An antibody Fv against a Marinobacter DUF2218 protein

An arginine on one of the target's helices lay where the starting antibody's light-chain loops converged, beside a patch of isoleucines and histidines. The target was a DUF2218 domain-containing protein from an unclassified Marinobacter. Every structure and binding change here came from a computer model's predictions, and none was measured.

Target: MKKESPPVKTLQTIVAIEQPSLLLNRLCKHFRHKVPAEWDEHQGRVEFKPGLCLLTAEGNRLHILLEAETDSALESLKMILDIHIQRMARKEELELTWESAPT

Starting Fv: VH: DVQLVESGGGLVQPGGSRKLSCAASGFTFEDYEMHWVRQAPEKGLEWVAYIDKDGDDKYYADTVKGRFTISRDNPKNTLFLQMTSLRSEDTAMYYCARLWSFDFLLTESEAVWGAGTTVTVSS VL: DIQLTQSPASLAVSLGQRVTISCRASESVELSGYNFMQWYQQKPGQPPKLLIYAASKLQSGVPARFSGSGSGTDFSLNIHPVEEDDIAMYFCQQDRLYRVTFGGGTKLEIK

The predicted pose of the binder on its target:
């Protein structure tokens, strides 16, 4: 009866920032008011309606991986993250480059 | 029903002080950023102040910066605007507002305005 | 702060006509492809009511004769066909960052 889900599509980016755990915390804390979110100092998981966002803070980098079933959903997640990262990092000129992730 | 109700307006002398309150009901108040917006008689809308969900970040219009303080009491579902050094140009209807924000795309929320409370600064 | 200039300041049109209200921002209100521009309607004695968000998205319950367009610094609110219920003030508003500003308003009257 149940069909296998189609393969998820992915986009990822790396945010170069001196305190990636601080940005991770601000993002996850913000989104927890709206959607399910679980995180610690190094990793975060946010379950948006269009799909999943996984965050990993290490060194001076915040890695963000987006997973969704469609390209349209991925673009929605990308826009959500782009806007929130720029506003919460307090650097409105920060530009992110997104690319498909291996898997 | 979602509702915002302002109170605390009235007549005040120049240089005086006044604290406005806004009681929120029908929604989870602590999940939303809040604003004060004012409108002088027969004039346009002027944004006054912003406060984030936790009360950690606050922003003010230049016209009120240093004189007004926005605050919130989340357990009591109440937003405040402490006004000091009032001037005649502060005479206006003051609205408590949950303005539309980008985050509402995530939650299907709507903008909400109170009916306002009038502050009149006159000698 | 981002200044918003609305034009015209007032206008009168016949029922059924098209109205276009312009809002020009002193700097872009666009961030990452999203335009932080809203339009409000305000009738006498009432608080403002949201019509359009994100430059072009129609708020639930707002008639389809209202529409918004534009990007970056130049935005428009369109009303067609104009009905008597549309007599009101109209304001554009931006919130690109946390500091909000409003346009000066446009008064719409019916001839």
């Amino acid at each position: 009866m149940k069909k296998e889900s189609p393969p998820v599509k992915t986009l990822q980016t790396i945010v170069a920032i001196e305190q990636p755990s601080l940005l991770l915390n601000r993002l996850c804390k913000h989104f927890r008011h709206k959607v399910p979110a679980e995180w610690d100092e190094h990793q975060g998981r946010v379950e948006f309606k269009p799909g999943l966002c996984l965050l990993t803070a290490e060194g001076n980098r915040l890695h963000i991986l987006l997973e969704a079933e469609t390209d349209s959903a991925l673009e929605s997640l990308k826009m959500i993250l782009d806007i929130h990262i720029q506003r919460m990092a307090r650097k409105e000129e920060l530009e992110l480059t997104w690319e498909s992730a291996p898997t | 029903d979602v509702q915002l109700v302002e109170s605390g307006g009235g007549l005040v002398q120049p240089g005086g002080s006044r604290k406005l309150s806004c009681a929120a009901s029908g929604f989870t108040f602590e999940d939303y950023e809040m604003h004060w917006v004012r409108q002088a008689p027969e004039k346009g809308l002027e944004w006054v102040a912003y406060i984030d969900k936790d009360g950690d970040d606050k922003y003010y219009a230049d016209t009120v910066k240093g004189r007004f303080t926005i605050s919130r009491d989340n357990p009591k579902n109440t937003l405040f605007l402490q006004m000091t050094s009032l001037r005649s140009e502060d005479t206006a209807m003051y609205y408590c507002a949950r303005l539309w924000s980008f985050d509402f795309l995530l939650t299907e929320s709507e903008a909400v305005w109170g009916a306002g409370t009038t502050v009149t600064v006159s000698s | 702060d981002i200044q918003l200039t609305q034009s015209p300041a007032s206008l009168a049109v016949s029922l059924g006509q098209r109205v276009t209200i312009s809002c020009r921002a002193s700097e872009s209100v666009e961030l990452s492809g999203y335009n932080f521009m809203q339009w409000y309607q305000q009738k006498p004695g009432q608080p403002p009511k949201l019509l359009i968000y994100a430059a072009s998205k129609l708020q639930s319950g707002v008639p389809a004769r209202f529409s918004g367009s534009g990007s970056g610094t130049d935005f428009s609110l369109n009303i067609h066909p104009v009905e008597e219920d549309d007599i009101a003030m109209y304001f554009c508003q931006q919130d690109r960052l946390y500091r909000v500003t409003f346009g000066g308003g446009t008064k719409l009257e019916i001839k």

H: and L: mark heavy- and light-chain residues, numbered sequentially along each chain, and target residues have no prefix. Each step modified the parent sequence, the best design so far.

The first step was H:D57->T/L:F36->W. H:D57, in CDR-H2, formed salt bridges with R26 and R90, while L:F36, in CDR-L1, rested on I83 and R87. Predicted affinity worsened. No reliable pose emerged, so lost charge and added bulk could not be told apart as causes.

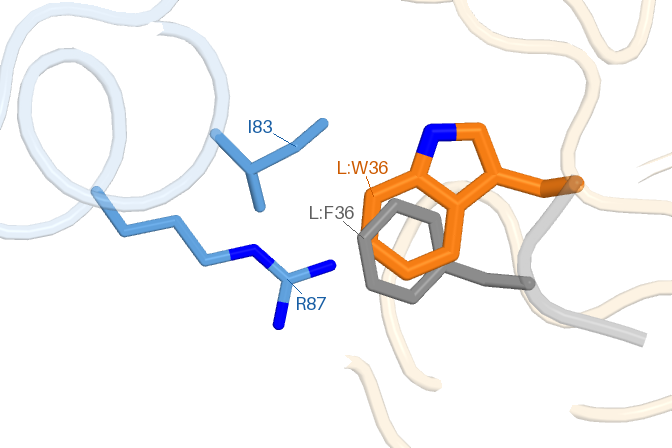
L:F36->W beside I83 and R87, with the old side chain gray, the new one orange and target residues blue. In every panel, a dashed line is a polar contact in that particular model; only those that persist from model to model count as bonds in the text.

H:D57->Y/H:D103->L replaced the same aspartate and another, in CDR-H3, that hydrogen-bonded to H30 and H84. Modelled binding held about steady. H:Y57 lay against R90 and H:L103 against both histidines, so packing may have compensated for the lost polar bonds.

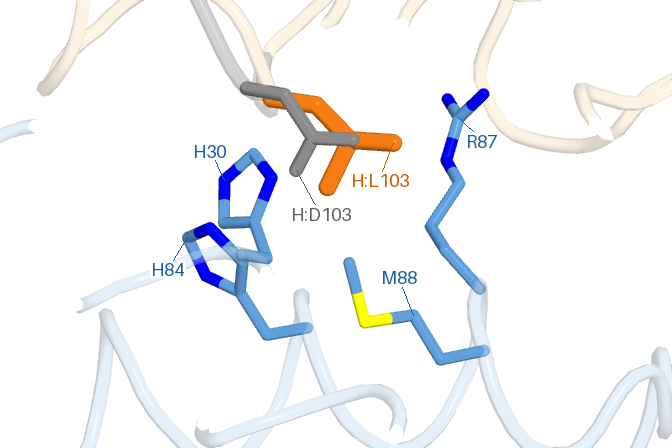
H:D103->L near H30, H84, R87 and M88, with the old binder laid onto the new pose.

In H:D54->F/L:Y34->D, the CDR-H2 aspartate had only grazed K29 and H33, whereas the CDR-L1 tyrosine had covered M79 and I83. Computed affinity declined sharply. The pose was uncertain, though placing a carboxylate against those nonpolar residues was a plausible cost.

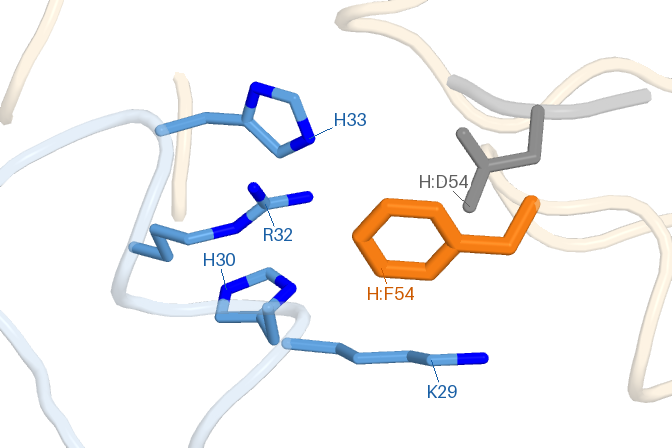
H:D54->F near K29, H30, R32 and H33.

H:D31->N/H:F102->Y changed a CDR-H1 residue touching H33 and a CDR-H3 ring set among M79, I80, I83 and H84. The binder was predicted to bind more tightly, and this became the parent sequence. The pose shifted: H:N31 brushed H30 and H33, H:Y102 kept I83 and H84, and H:F104 gained F31, K34 and V35. That new packing may have outweighed contacts lost by H:D103 and H:L106, but neither substitution could be credited alone.

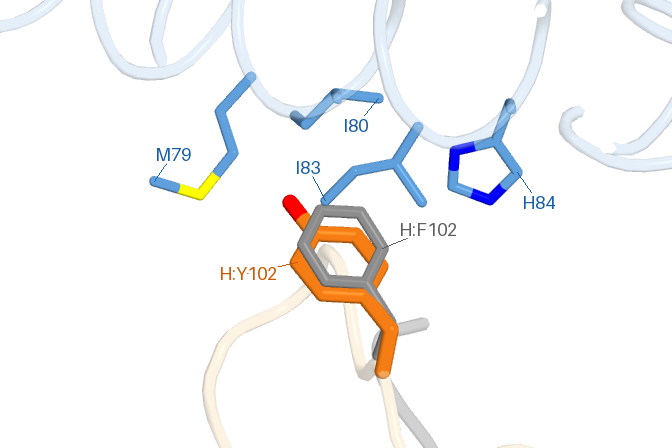
H:F102->Y with M79, I80, I83 and H84.

Next came H:E33->R/H:F104->I. H:E33, in CDR-H1, paired with R87, and H:F104 nestled among F31, K34, V35, F48, I80 and H84. The pair was predicted to be strongly detrimental. H:R33 scarcely reached H30 and M88, and H:I104 retained only F31 and I80. Salt bridges gained elsewhere apparently could not offset the reversed charge and smaller side chain.

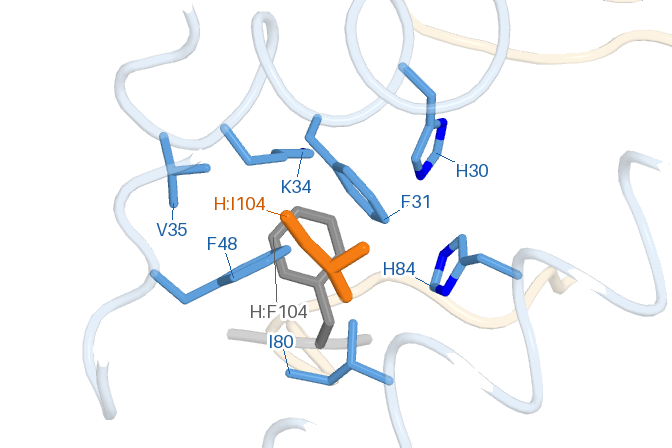
H:F104->I with H30, F31, K34, V35, F48, I80 and H84.

H:E33->F/L:F36->I altered the same R87 partner and the ring lying on I83. Predicted affinity fell steeply. The model could not place the binder with confidence, leaving the loss of the acid and of the ring as untested explanations.

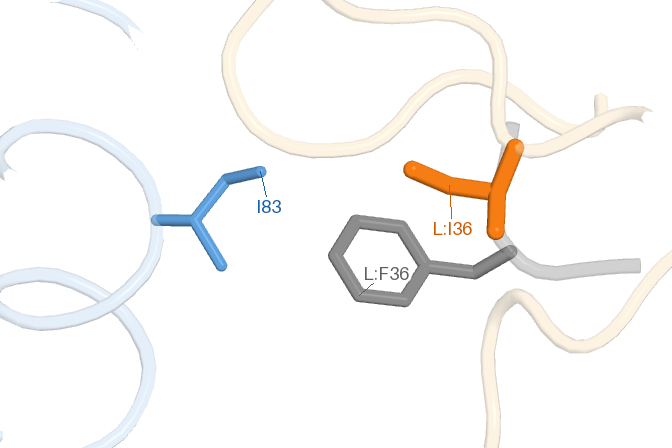
L:F36->I beside I83.

H:E33->L/L:S32->P paired another replacement of that glutamate with one of a CDR-L1 serine, which touched M79 and hydrogen-bonded to D82. Modelled binding deteriorated. H:L33 made no lasting contact, and L:P32 only skimmed M79, D82 and I83. Neither side chain could supply its predecessor's polar bond, a likely reason.

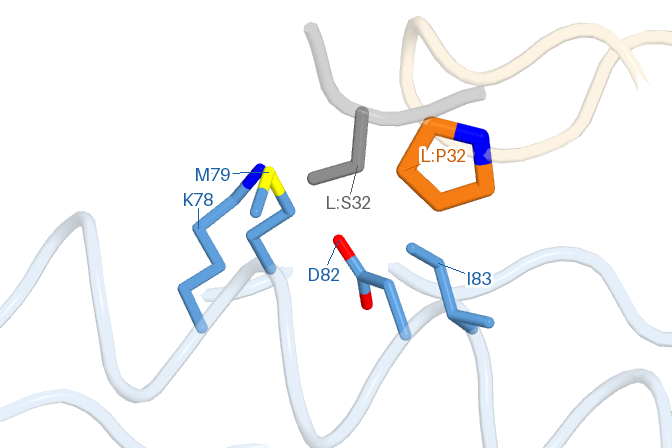
L:S32->P near K78, M79, D82 and I83.

In H:K53->P/L:Y98->R, the CDR-H2 lysine had hydrogen-bonded to H30, and the CDR-L3 tyrosine had leaned on R87 and bonded to its backbone. Computed affinity improved, and both substitutions entered the parent sequence. H:P53 settled against H33, while L:R98 kept the backbone bond. Removing a lysine near the target's K34 may have helped, although the pair also added an arginine near R87.

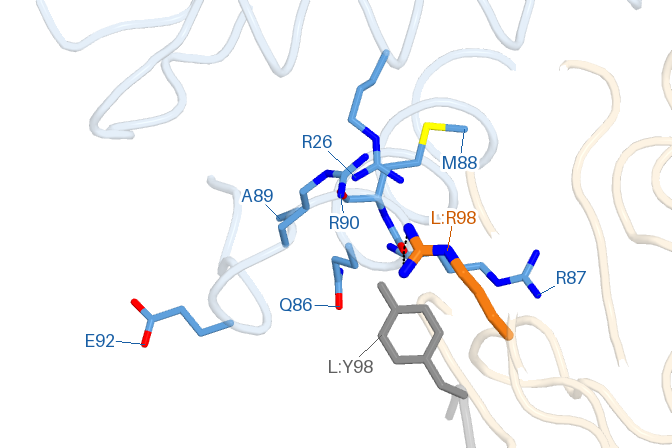
L:Y98->R near R26, Q86, R87, M88, A89, R90 and E92.

H:D56->L/H:D103->N removed two charges. H:D56, in CDR-H2, paired with K29, and H:D103, again bonded to H30 and H84, also paired with K34. The binder was expected to bind about as tightly as before. H:L56 met R90, H:N103 hydrogen-bonded to K34, and a new salt bridge from H:D52 to R26 perhaps helped balance the losses.

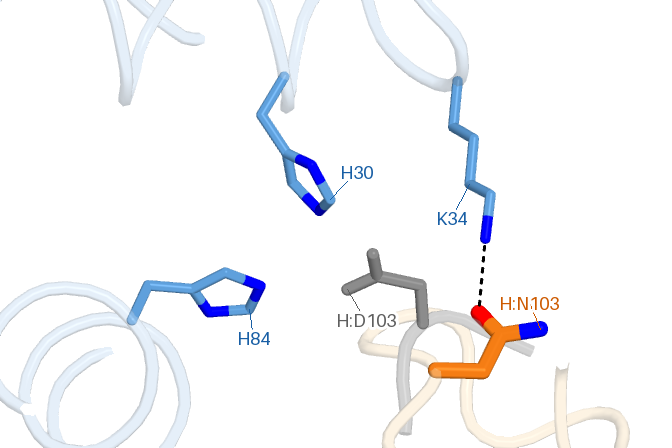
H:D103->N with H30, K34 and H84.

L:L31->Y/L:L97->W enlarged a CDR-L1 leucine resting on Q86 and R87 and a CDR-L3 leucine whose backbone bonded to R87. The predicted effect was detrimental. L:Y31 now lay on D82, I83 and Q86, and L:W97 on Q86 and E92. Both had left R87, suggesting that their new contacts were a poor exchange.

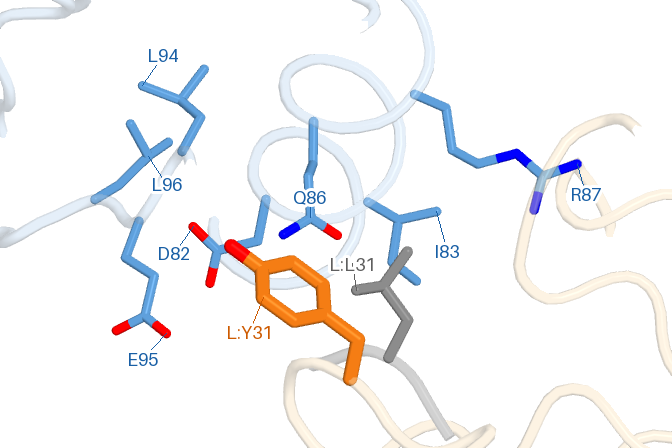
L:L31->Y near D82, I83, Q86, R87, L94, E95 and L96.

H:D103->E/L:L97->F lengthened the acid that engaged H30, H84 and K34 and revisited the leucine bonded to R87. Predicted affinity worsened. L:F97 kept its backbone bond and reached E92, while H:E103 kept only the K34 salt bridge. The longer acid may have fitted poorly, but lost histidine bonds alone were a weak explanation, since earlier variants had tolerated that loss.

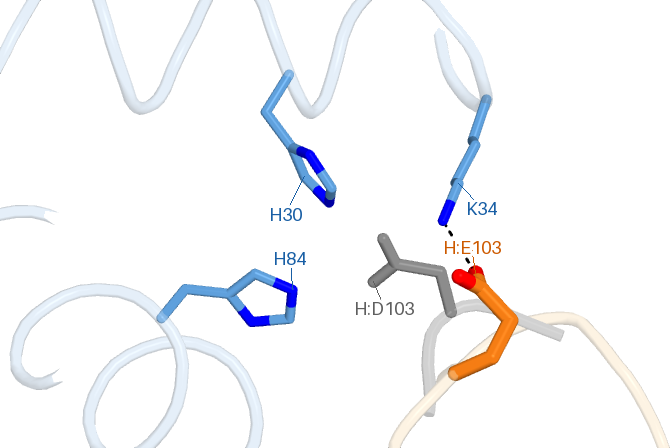
H:D103->E with H30, K34 and H84.

Before H:N31->D/L:R98->H, the asparagine bonded to H33 and, through its backbone, to K34, while the arginine bonded to the R87 backbone. Modelled binding deteriorated. L:H98 kept its bond and added packing on R87. H:D31 held H33 but lost K34, a possible cause.

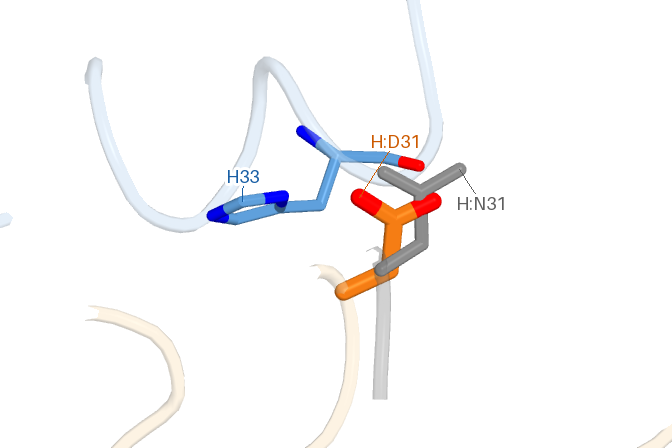
H:N31->D beside H33.

H:L106->I/L:L31->D changed a CDR-H3 leucine on I80 and the leucine on Q86 and R87. Computed affinity declined. H:I106 had no stable contact, and L:D31 merely brushed I83 and Q86, forming no salt bridge with R87. Leucine's shape probably mattered at one or both positions.

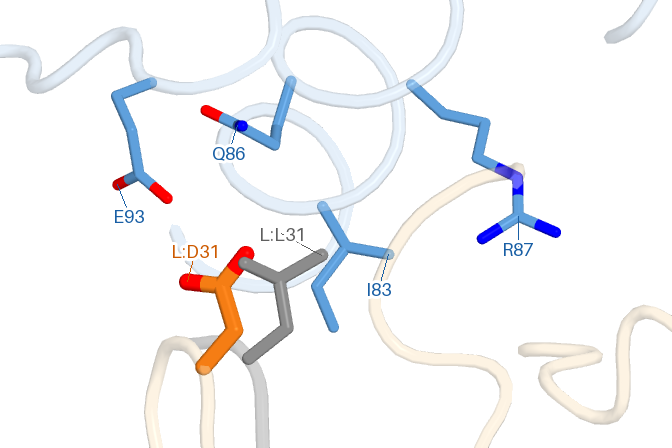
L:L31->D near I83, Q86, R87 and E93.

H:A111->P/L:R98->H combined a CDR-H3 alanine that had no persistent target contact with the arginine bonded to the R87 backbone. The binder was predicted to bind more tightly, and both substitutions were kept. H:P111 stayed off the target and L:H98 only grazed R87, but H:E33 gained a salt bridge with K34 and L:L97 packed against R87. Proline may have shaped the loop indirectly. Because L:R98->H had also appeared in a losing pair, its own contribution remained unclear.

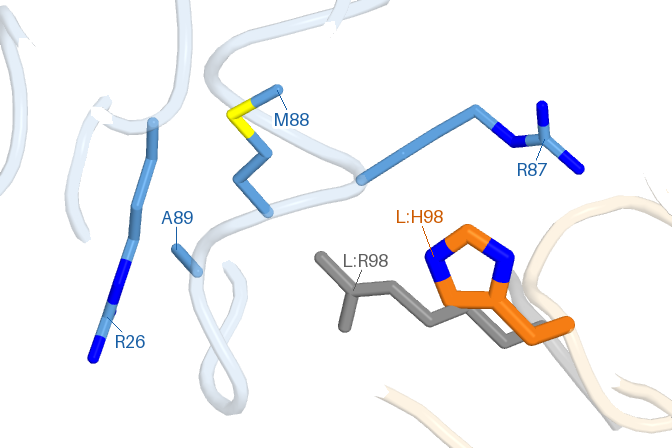
L:R98->H near R26, R87, M88 and A89.

H:E33->P/H:P53->A replaced the glutamate now paired with K34 and the proline on H33. The predicted effect was detrimental. H:A53 still touched H33, whereas H:P33 hardly reached K34, making the lost salt bridge the likelier cause.

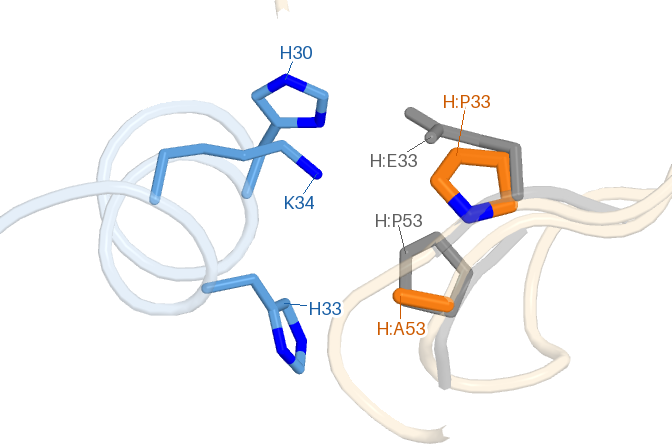
H:E33->P/H:P53->A with H30, H33 and K34.

The best design overall carried H:D31->N/H:K53->P/H:F102->Y/H:A111->P/L:Y98->H. It was predicted to bind far better than the start, with a confidently modelled interface.

Final Fv: VH: DVQLVESGGGLVQPGGSRKLSCAASGFTFENYEMHWVRQAPEKGLEWVAYIDPDGDDKYYADTVKGRFTISRDNPKNTLFLQMTSLRSEDTAMYYCARLWSYDFLLTESEPVWGAGTTVTVSS VL: DIQLTQSPASLAVSLGQRVTISCRASESVELSGYNFMQWYQQKPGQPPKLLIYAASKLQSGVPARFSGSGSGTDFSLNIHPVEEDDIAMYFCQQDRLHRVTFGGGTKLEIK

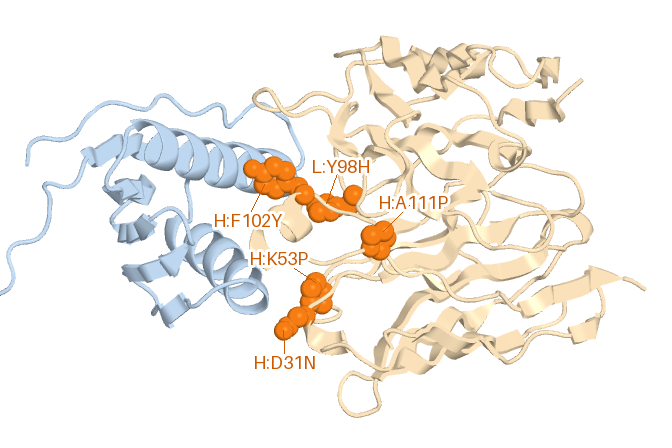
The final complex, with the target pale blue, the binder pale orange and side chains that differ from the start as orange spheres.

For this target, the predictions favored aromatic and leucine side chains over the nonpolar patch: H:Y102 on M79, I80, I83 and H84, H:L106 on F48 and I80, and L:Y34 and L:F36 on I83. R87 was held by packing from L:L31, L:F36 and L:L97 and by backbone hydrogen bonds from L:D95, L:R96 and L:L97. H33 suited a polar H:N31 and a compact H:P53.

Acids met the surrounding lysines, with H:E33 and H:D103 at K34, H:D56 at K29 and H:E108 at K49. Every variant lacking H:E33 fared worse, whereas H:D56 and H:D103 could be replaced in some combinations. The predictions argued against removing H:E33, shrinking H:F104, putting acids at L:L31 or L:Y34, reshaping H:L106 or L:F36, and enlarging L:L97. Since substitutions always came in pairs, each of these preferences remained an inference.